The target is the nucleoside diphosphate kinase regulator from Planctomycetota.

Target sequence: MAAKKIQVTQVDHERLTRLIDSTRNVSTQDQAFLDKLRTELVRARIISSKRVKPDVVTMNSTIKLRDLDNGELHEYQLVYPQDADPENNKLSILAPVGTALLGFSVGDTVEWPVPAGLRHLKIEEIIYQPESAGDYTL

Starting nanobody, numbered sequentially: QVQLQESGGGLVQPGGSLRLSCAASGSKHPFPIMGWYRQPPGKQREWVATITSGGSPEYADSVKGRFAISRDNAKNTVYLQMNDLKPEDTAVYYCNAMSPSINSWGQGTQVTVSS

The two are predicted to dock like this:
């Protein structure tokens, strides 16, 4: 069905737009992720950093994702590509699930396509949201 | 960095068996999905089997009933038991590990099935 409109802070929207506009000469797979992100940003609800609710996933937020198919809980930080660190679960906005997390809220479910089908990841908790912590410079 | 190392490939006659192993290093956590793909000569890489960290396996139709995937989360290792091997199973077999943040591949191990 029609996807929920994401909520994006003005700052994140501007930075992500610059990222998309400046990212060229990438693989076909990476281009698909960029196109998906561009589409979501065009239709996004833009809000100020001081007005975003604490249960919304913003850039640099640390979240707990629950895999609803097996009940496992894992912690990830949603980051810009230059800060990606898969060994420490710093998930790039351009990684397979990254574009599906931005702007969604605690309680929402996102899809992770894998070879055997779709897995469903619930946003269980936001451990750290920069805006809620007053970190407007990240 | 996450690194995947396959072992256990080789030459085997039709009807024979091999067991592949793949150890992952450089990750603090068991990968949610580990699996095996293969690239037959002159063809594109194709999915063979995956297994979740909870132990739920899935197989491509071409290998069901002959191959068995398993894993040891404490060792961060995935295995592929290949039985009743056929010439069409000849390929380079690649280990794969997936999470929401990463899709990592090993360098591959050759399996050759010929008389």
């Amino acid at each position: 069905m029609a996807a929920k409109k994401i909520q994006v802070t003005q700052v994140d929207h501007e930075r992500l737009t610059r990222l998309i506009d400046s990212t060229r000469n990438v693989s076909t797979q990476d281009q698909a992720f960029l196109d998906k992100l561009r589409t979501e940003l065009v239709r996004a609800r833009i809000i100020s950093s001081k007005r975003v609710k604490p249960d919304v996933v913003t850039m640099n937020s640390t979240i707990k994702l629950r895999d609803l198919d097996n009940g496992e809980l894992h912690e990830y930080q949603l980051v810009y590509p230059q800060d990606a660190d898969p060994e420490n679960n710093k998930l790039s906005i351009l990684a397979p699930v990254g574009t599906a997390l931005l702007g969604f809220s605690v309680g929402d479910t996102v899809e992770w396509p894998v070879p055997a089908g779709l897995r469903h990841l619930k946003i269980e908790e936001i451990i750290y949201q920069p805006e809620s912590a007053g970190d407007y410079t990240l | 960095q996450v690194q995947l190392q396959e072992s256990g490939g080789g030459l085997v006659q039709p009807g024979g068996s091999l067991r592949l192993s793949c150890a992952a290093s450089g990750s603090k956590h068991p990968f949610p999905i580990m699996g095996w793909y293969r690239q037959p000569p002159g063809k594109q890489r194709e999915w063979v089997a995956t297994i979740t960290s909870g132990g739920s396996p899935e197989y491509a139709d071409s290998v069901k009933g002959r191959f068995a995937i398993s894993r040891d989360n404490a060792k961060n290792t995935v295995y592929l038991q290949m039985n009743d091997l056929k010439p069409e199973d000849t390929a380079v077999y690649y280990c794969n590990a997936m999470s929401p943040s990463i899709n990592s591949w090993g360098q591959g191990t050759q399996v050759t099935v010929s008389s």

All structures and binding effects here are predictions, so experiments might tell a different story.

## Design 1

What does I33T/T50R/S101T, one mutation in each CDR, do to the starting nanobody, our first reference? Computed binding falls sharply. In the reference, I33 lies against target W112 and R119, S101 meets target L91, and T50 grazes target A116. The mutant cannot be placed reliably, and no single mutation can be blamed.

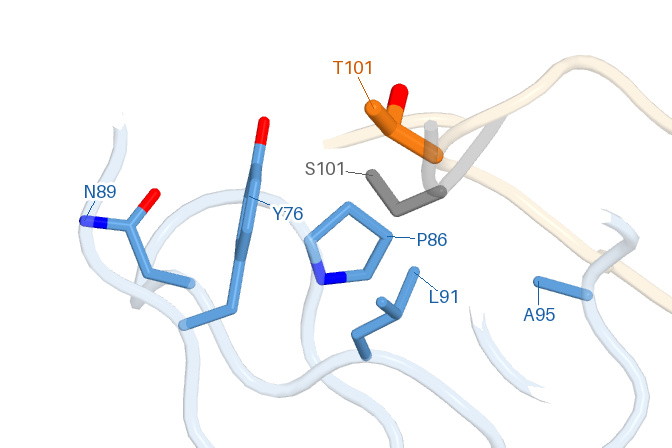
S101T near target P86 and L91, with the old side chain gray, the new one orange and target residues blue. In every panel, a dashed line is a polar contact in that particular model; the discussion ignores those that don't recur across predictions.

## Design 2

Does adding a positive charge to CDR2 with S53R matter? It is predicted to be neutral. A hydrogen bond to target E72 becomes a salt bridge, while CDR1 trades a bond to target N88 for bonds to E87. These exchanges may roughly balance, and the reference stays.

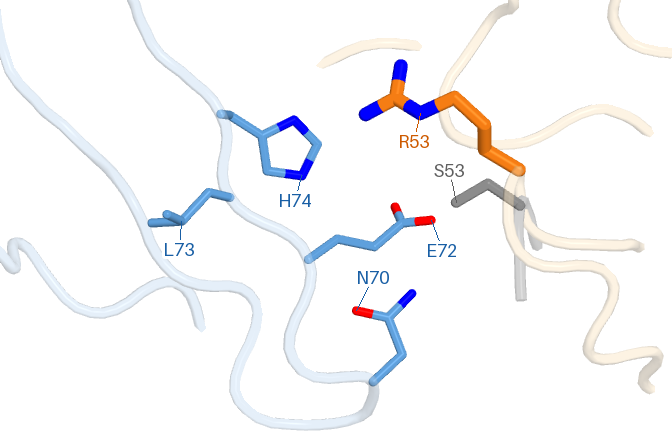
S53R beside target E72 and H74.

## Design 3

What about removing a charge from CDR1 with K28I? Computed binding hardly moves, so the mutation is set aside. Lysine's hydrogen bond to target N88 disappears, and isoleucine only brushes target P86 and E87, suggesting that the bond contributes little.

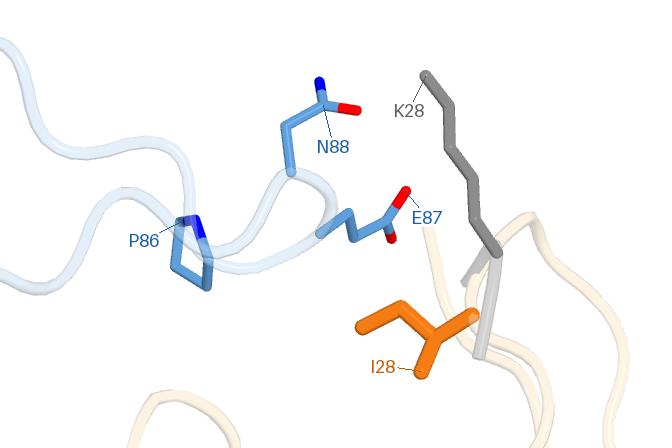
K28I with target P86, E87 and N88.

## Design 4

How does T52S, which trims a methyl group from CDR2, fare? It is predicted to boost binding and becomes the reference. Threonine only grazes target R119, whereas serine hydrogen-bonds to target E72. Binder S53 adds bonds to target E72 and H74, and binder P100 reaches target L91. The smaller side chain may let the loop settle against this polar patch.

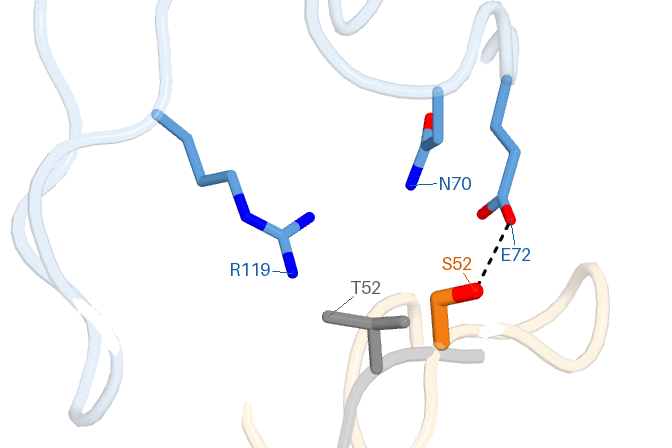
T52S among target N70, E72 and R119.

## Design 5

What happens when S101Y puts an aromatic ring in CDR3? The mutation is predicted to be strongly deleterious. Serine rests against target L91, but with tyrosine no dependable binding arrangement emerges. The ring may simply lack room.

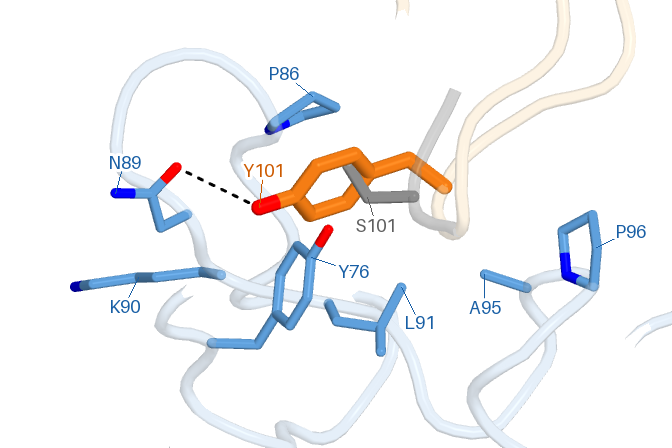
S101Y near target P86, L91 and A95.

## Design 6

And P100W, one position earlier in CDR3? Computed binding drops steeply. Proline nestles among target Y76, L91, V97 and W112, while the tryptophan version has no reliable placement. A compact, rigid ring probably suits both this hydrophobic patch and the loop's shape.

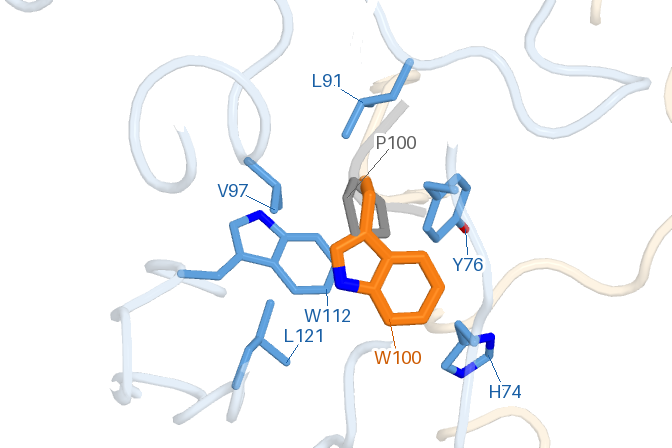
P100W amid target Y76, L91, V97 and W112.

## Design 7

How does CDR1 respond to P32A? This is predicted to diminish binding greatly. Proline touches target H74 and W112, but alanine retains only W112. Binder S53 also loses its backbone bond to target E72 and its bond to H74, so the proline may help position neighboring CDR2.

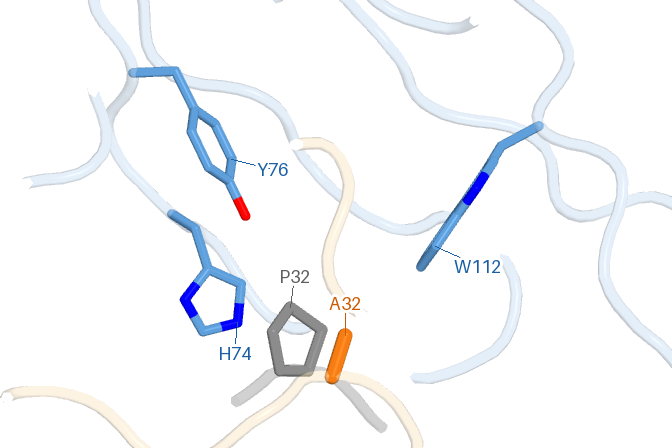
P32A beside target H74, Y76 and W112.

## Design 8

What follows from S27N/K28F/S99A in CDR1 and CDR3? Computed binding goes far down. The phenylalanine leans on target E87, an acidic partner ill suited to a hydrophobic ring, while binder positions 27 and 99 remain marginal contacts. The nanobody shifts and loses some of S53's bonds to target E72 and H74, which may explain the drop.

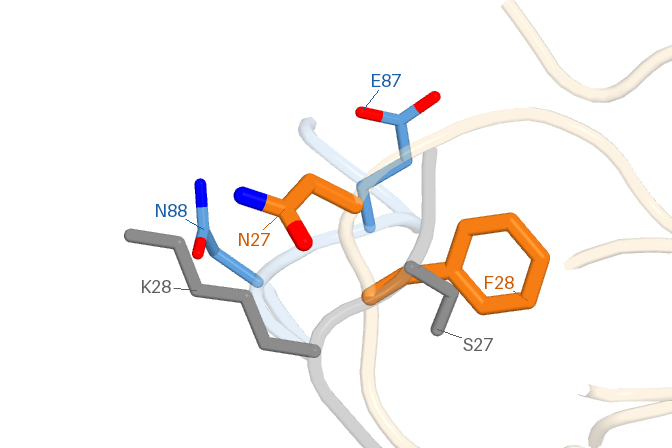
K28F and S27N near target E87 and N88.

## Design 9

Where does K28R/S52H/S101V, spanning all three CDRs, lead? The combination is predicted to be highly deleterious, and it yields no trustworthy complex. Bulkier residues replace the serines that meet target E72 and L91. Crowding is plausible, though the individual effects cannot be separated.

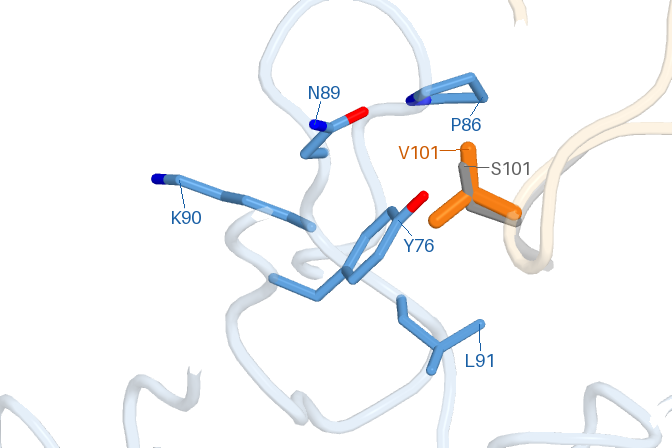
S101V with target P86, N89 and L91.

## Design 10

What if G26K/S53R/M98E adds a charge to each CDR? Computed binding goes up, making this the reference. R53 forms a salt bridge with target E72 and keeps the bond to H74. E98 lies against target V114 and P115, where methionine meets W112 and V114. K26 only skims target E87, but binder residues 27 to 29 gain hydrogen bonds to it. S53R alone was neutral in an earlier background, and the credit here cannot be assigned.

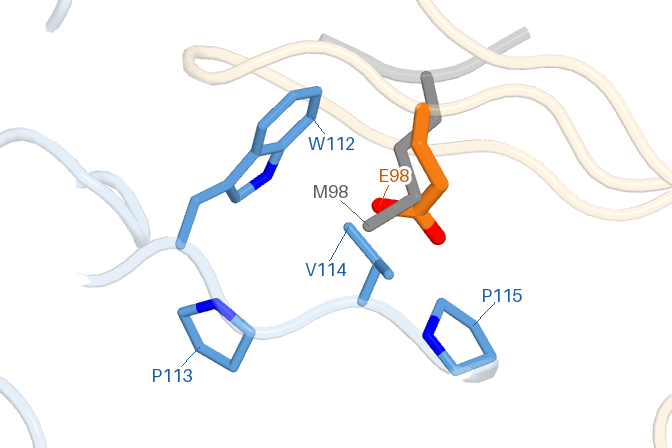
M98E alongside target W112, V114 and P115.

## Design 11

How does K28I behave in this version of CDR1? Now it is predicted to be beneficial, and it joins the reference. Isoleucine makes no lasting target contact, and the loop gives up its hydrogen bonds to target E87. Instead, binder P30 meets target E87, while binder P32 contacts target W112 and the S99 backbone bonds to it. The benefit seems indirect and dependent on the surrounding sequence.

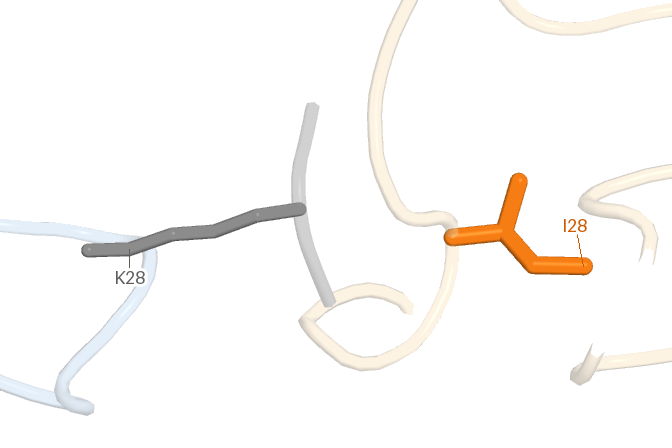
K28I, with the old binder laid onto the new pose and no target residue close enough to draw.

## Design 12

What comes of P32H/N96I/E98M in CDR1 and CDR3? A large loss of binding is predicted. H32 and M98 keep their predecessors' target partners, and I96 loses a faint contact with target P115. Binder Y37 no longer bonds to the target A116 backbone, although hydrophobic contacts form nearby. Losing that bond or the rigid proline could be responsible.

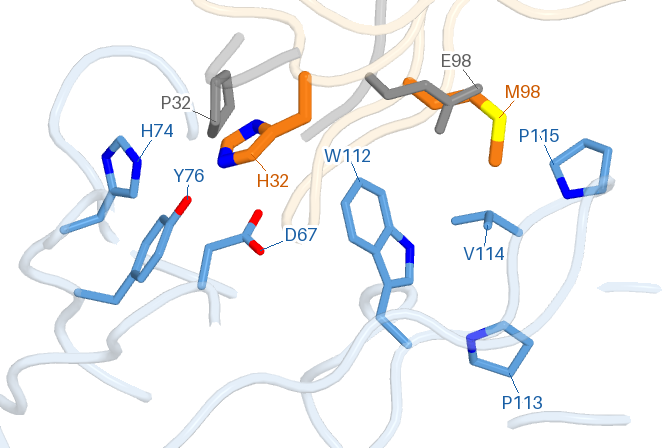
P32H and E98M with target H74, W112, V114 and P115.

## Design 13

Does swapping a hydroxyl for an amide in CDR2, through S52N, make a difference? Computed binding goes down. Asparagine still hydrogen-bonds to target E72 and also presses against it, so the contacts alone do not explain the decline. As with threonine, size may count against it.

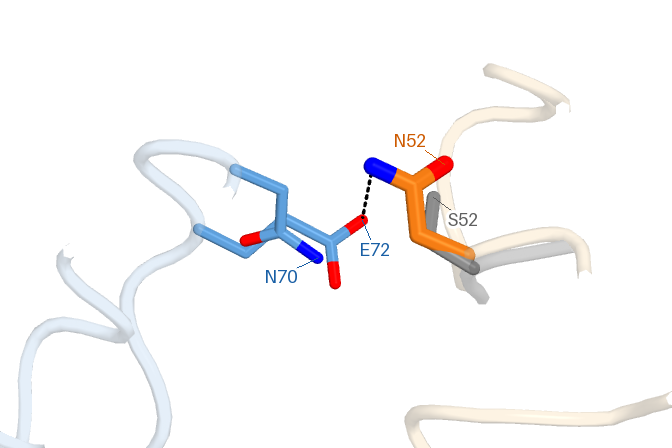
S52N beside target N70 and E72.

## Design 14

What does G54N do further along CDR2? The predicted effect is neutral, leaving the reference unchanged. Glycine's backbone hydrogen bond to target E72 gives way to packing against the same residue, apparently an even trade.

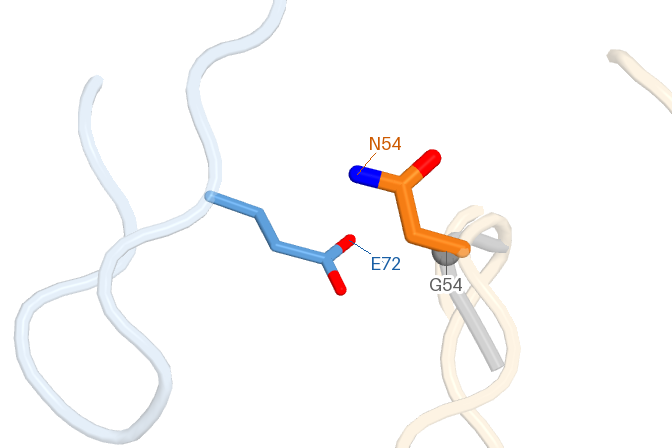
G54N next to target E72.

## Design 15

How does I33L/E98M/I102T, in CDR1 and CDR3, compare? It is predicted to diminish binding. L33 exchanges target R119 for V114, M98 adds target W112, and T102 keeps target P86. However, binder Y37 loses its hold on target P115 and A116, which may outweigh the gains.

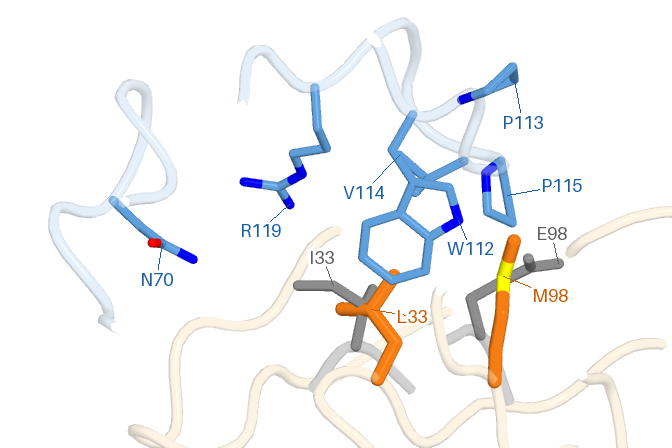
E98M and I33L near target W112, V114 and R119.

## Design 16

What is the effect of N96F at the base of CDR3? Computed binding falls substantially. Phenylalanine sits against target P115, which asparagine scarcely reaches. Yet binder Y37 loses its bond and packing with target A116, and binder E98 leaves target V114. The ring seems to displace more useful contacts.

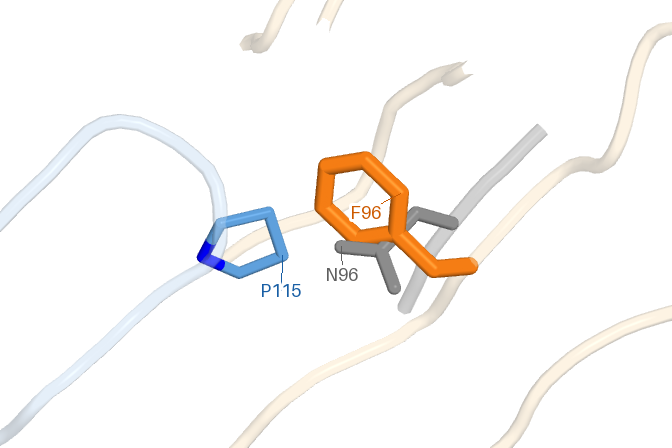
N96F beside target P115.

## Design 17

What if T50F/P100F/S101M brings larger hydrophobic residues to CDR2 and CDR3? The set is predicted to be severely deleterious. F50 spreads over target V114 to A116, F100 extends to target L65, H74 and L121, and M101 moves to target P96 and P113. But the nanobody shifts, separating its I33 from target R119 and its Y37 from target P115. The added bulk may spoil the overall fit.

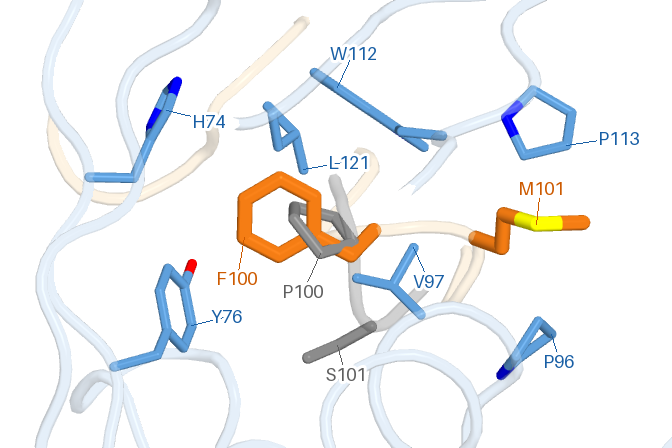
P100F and S101M among target Y76, P96, W112 and P113.

## What the predictions favor

The best is design 11, carrying G26K/K28I/T52S/S53R/M98E, with a confidently modelled interface and much better predicted binding than the start.

Its sequence: QVQLQESGGGLVQPGGSLRLSCAASKSIHPFPIMGWYRQPPGKQREWVATISRGGSPEYADSVKGRFAISRDNAKNTVYLQMNDLKPEDTAVYYCNAESPSINSWGQGTQVTVSS

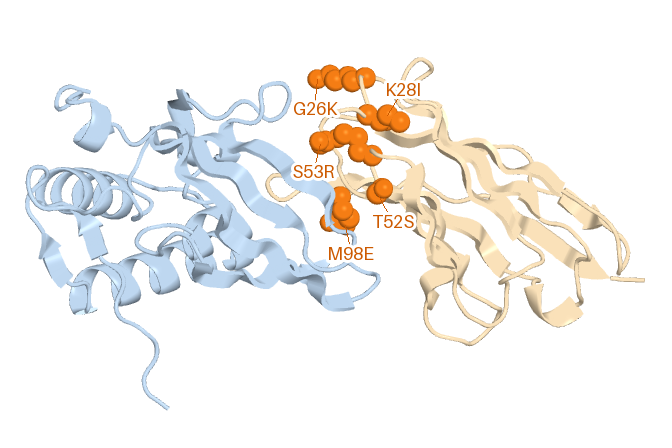
The final complex, with the target pale blue, the binder pale orange and side chains that differ from the start as orange spheres.

The predictions favor compact hydrophobic residues around target W112: binder P100 toward Y76, L91 and V97, binder P32 toward H74, and binder I33 toward R119. Target E72 and H74 suit hydrogen-bond donors in CDR2, with a small serine at 52 and either serine or arginine at 53. Along target V114 to A116, the favored arrangement has binder E98 packed close and framework Y37 bonded to the A116 backbone. Isoleucine at binder position 28 helps only in context.

The predictions discourage replacing binder P32 or P100, enlarging positions 52, 96 or 101, and gaining hydrophobic contact at the expense of Y37 or the CDR2 hydrogen bonds.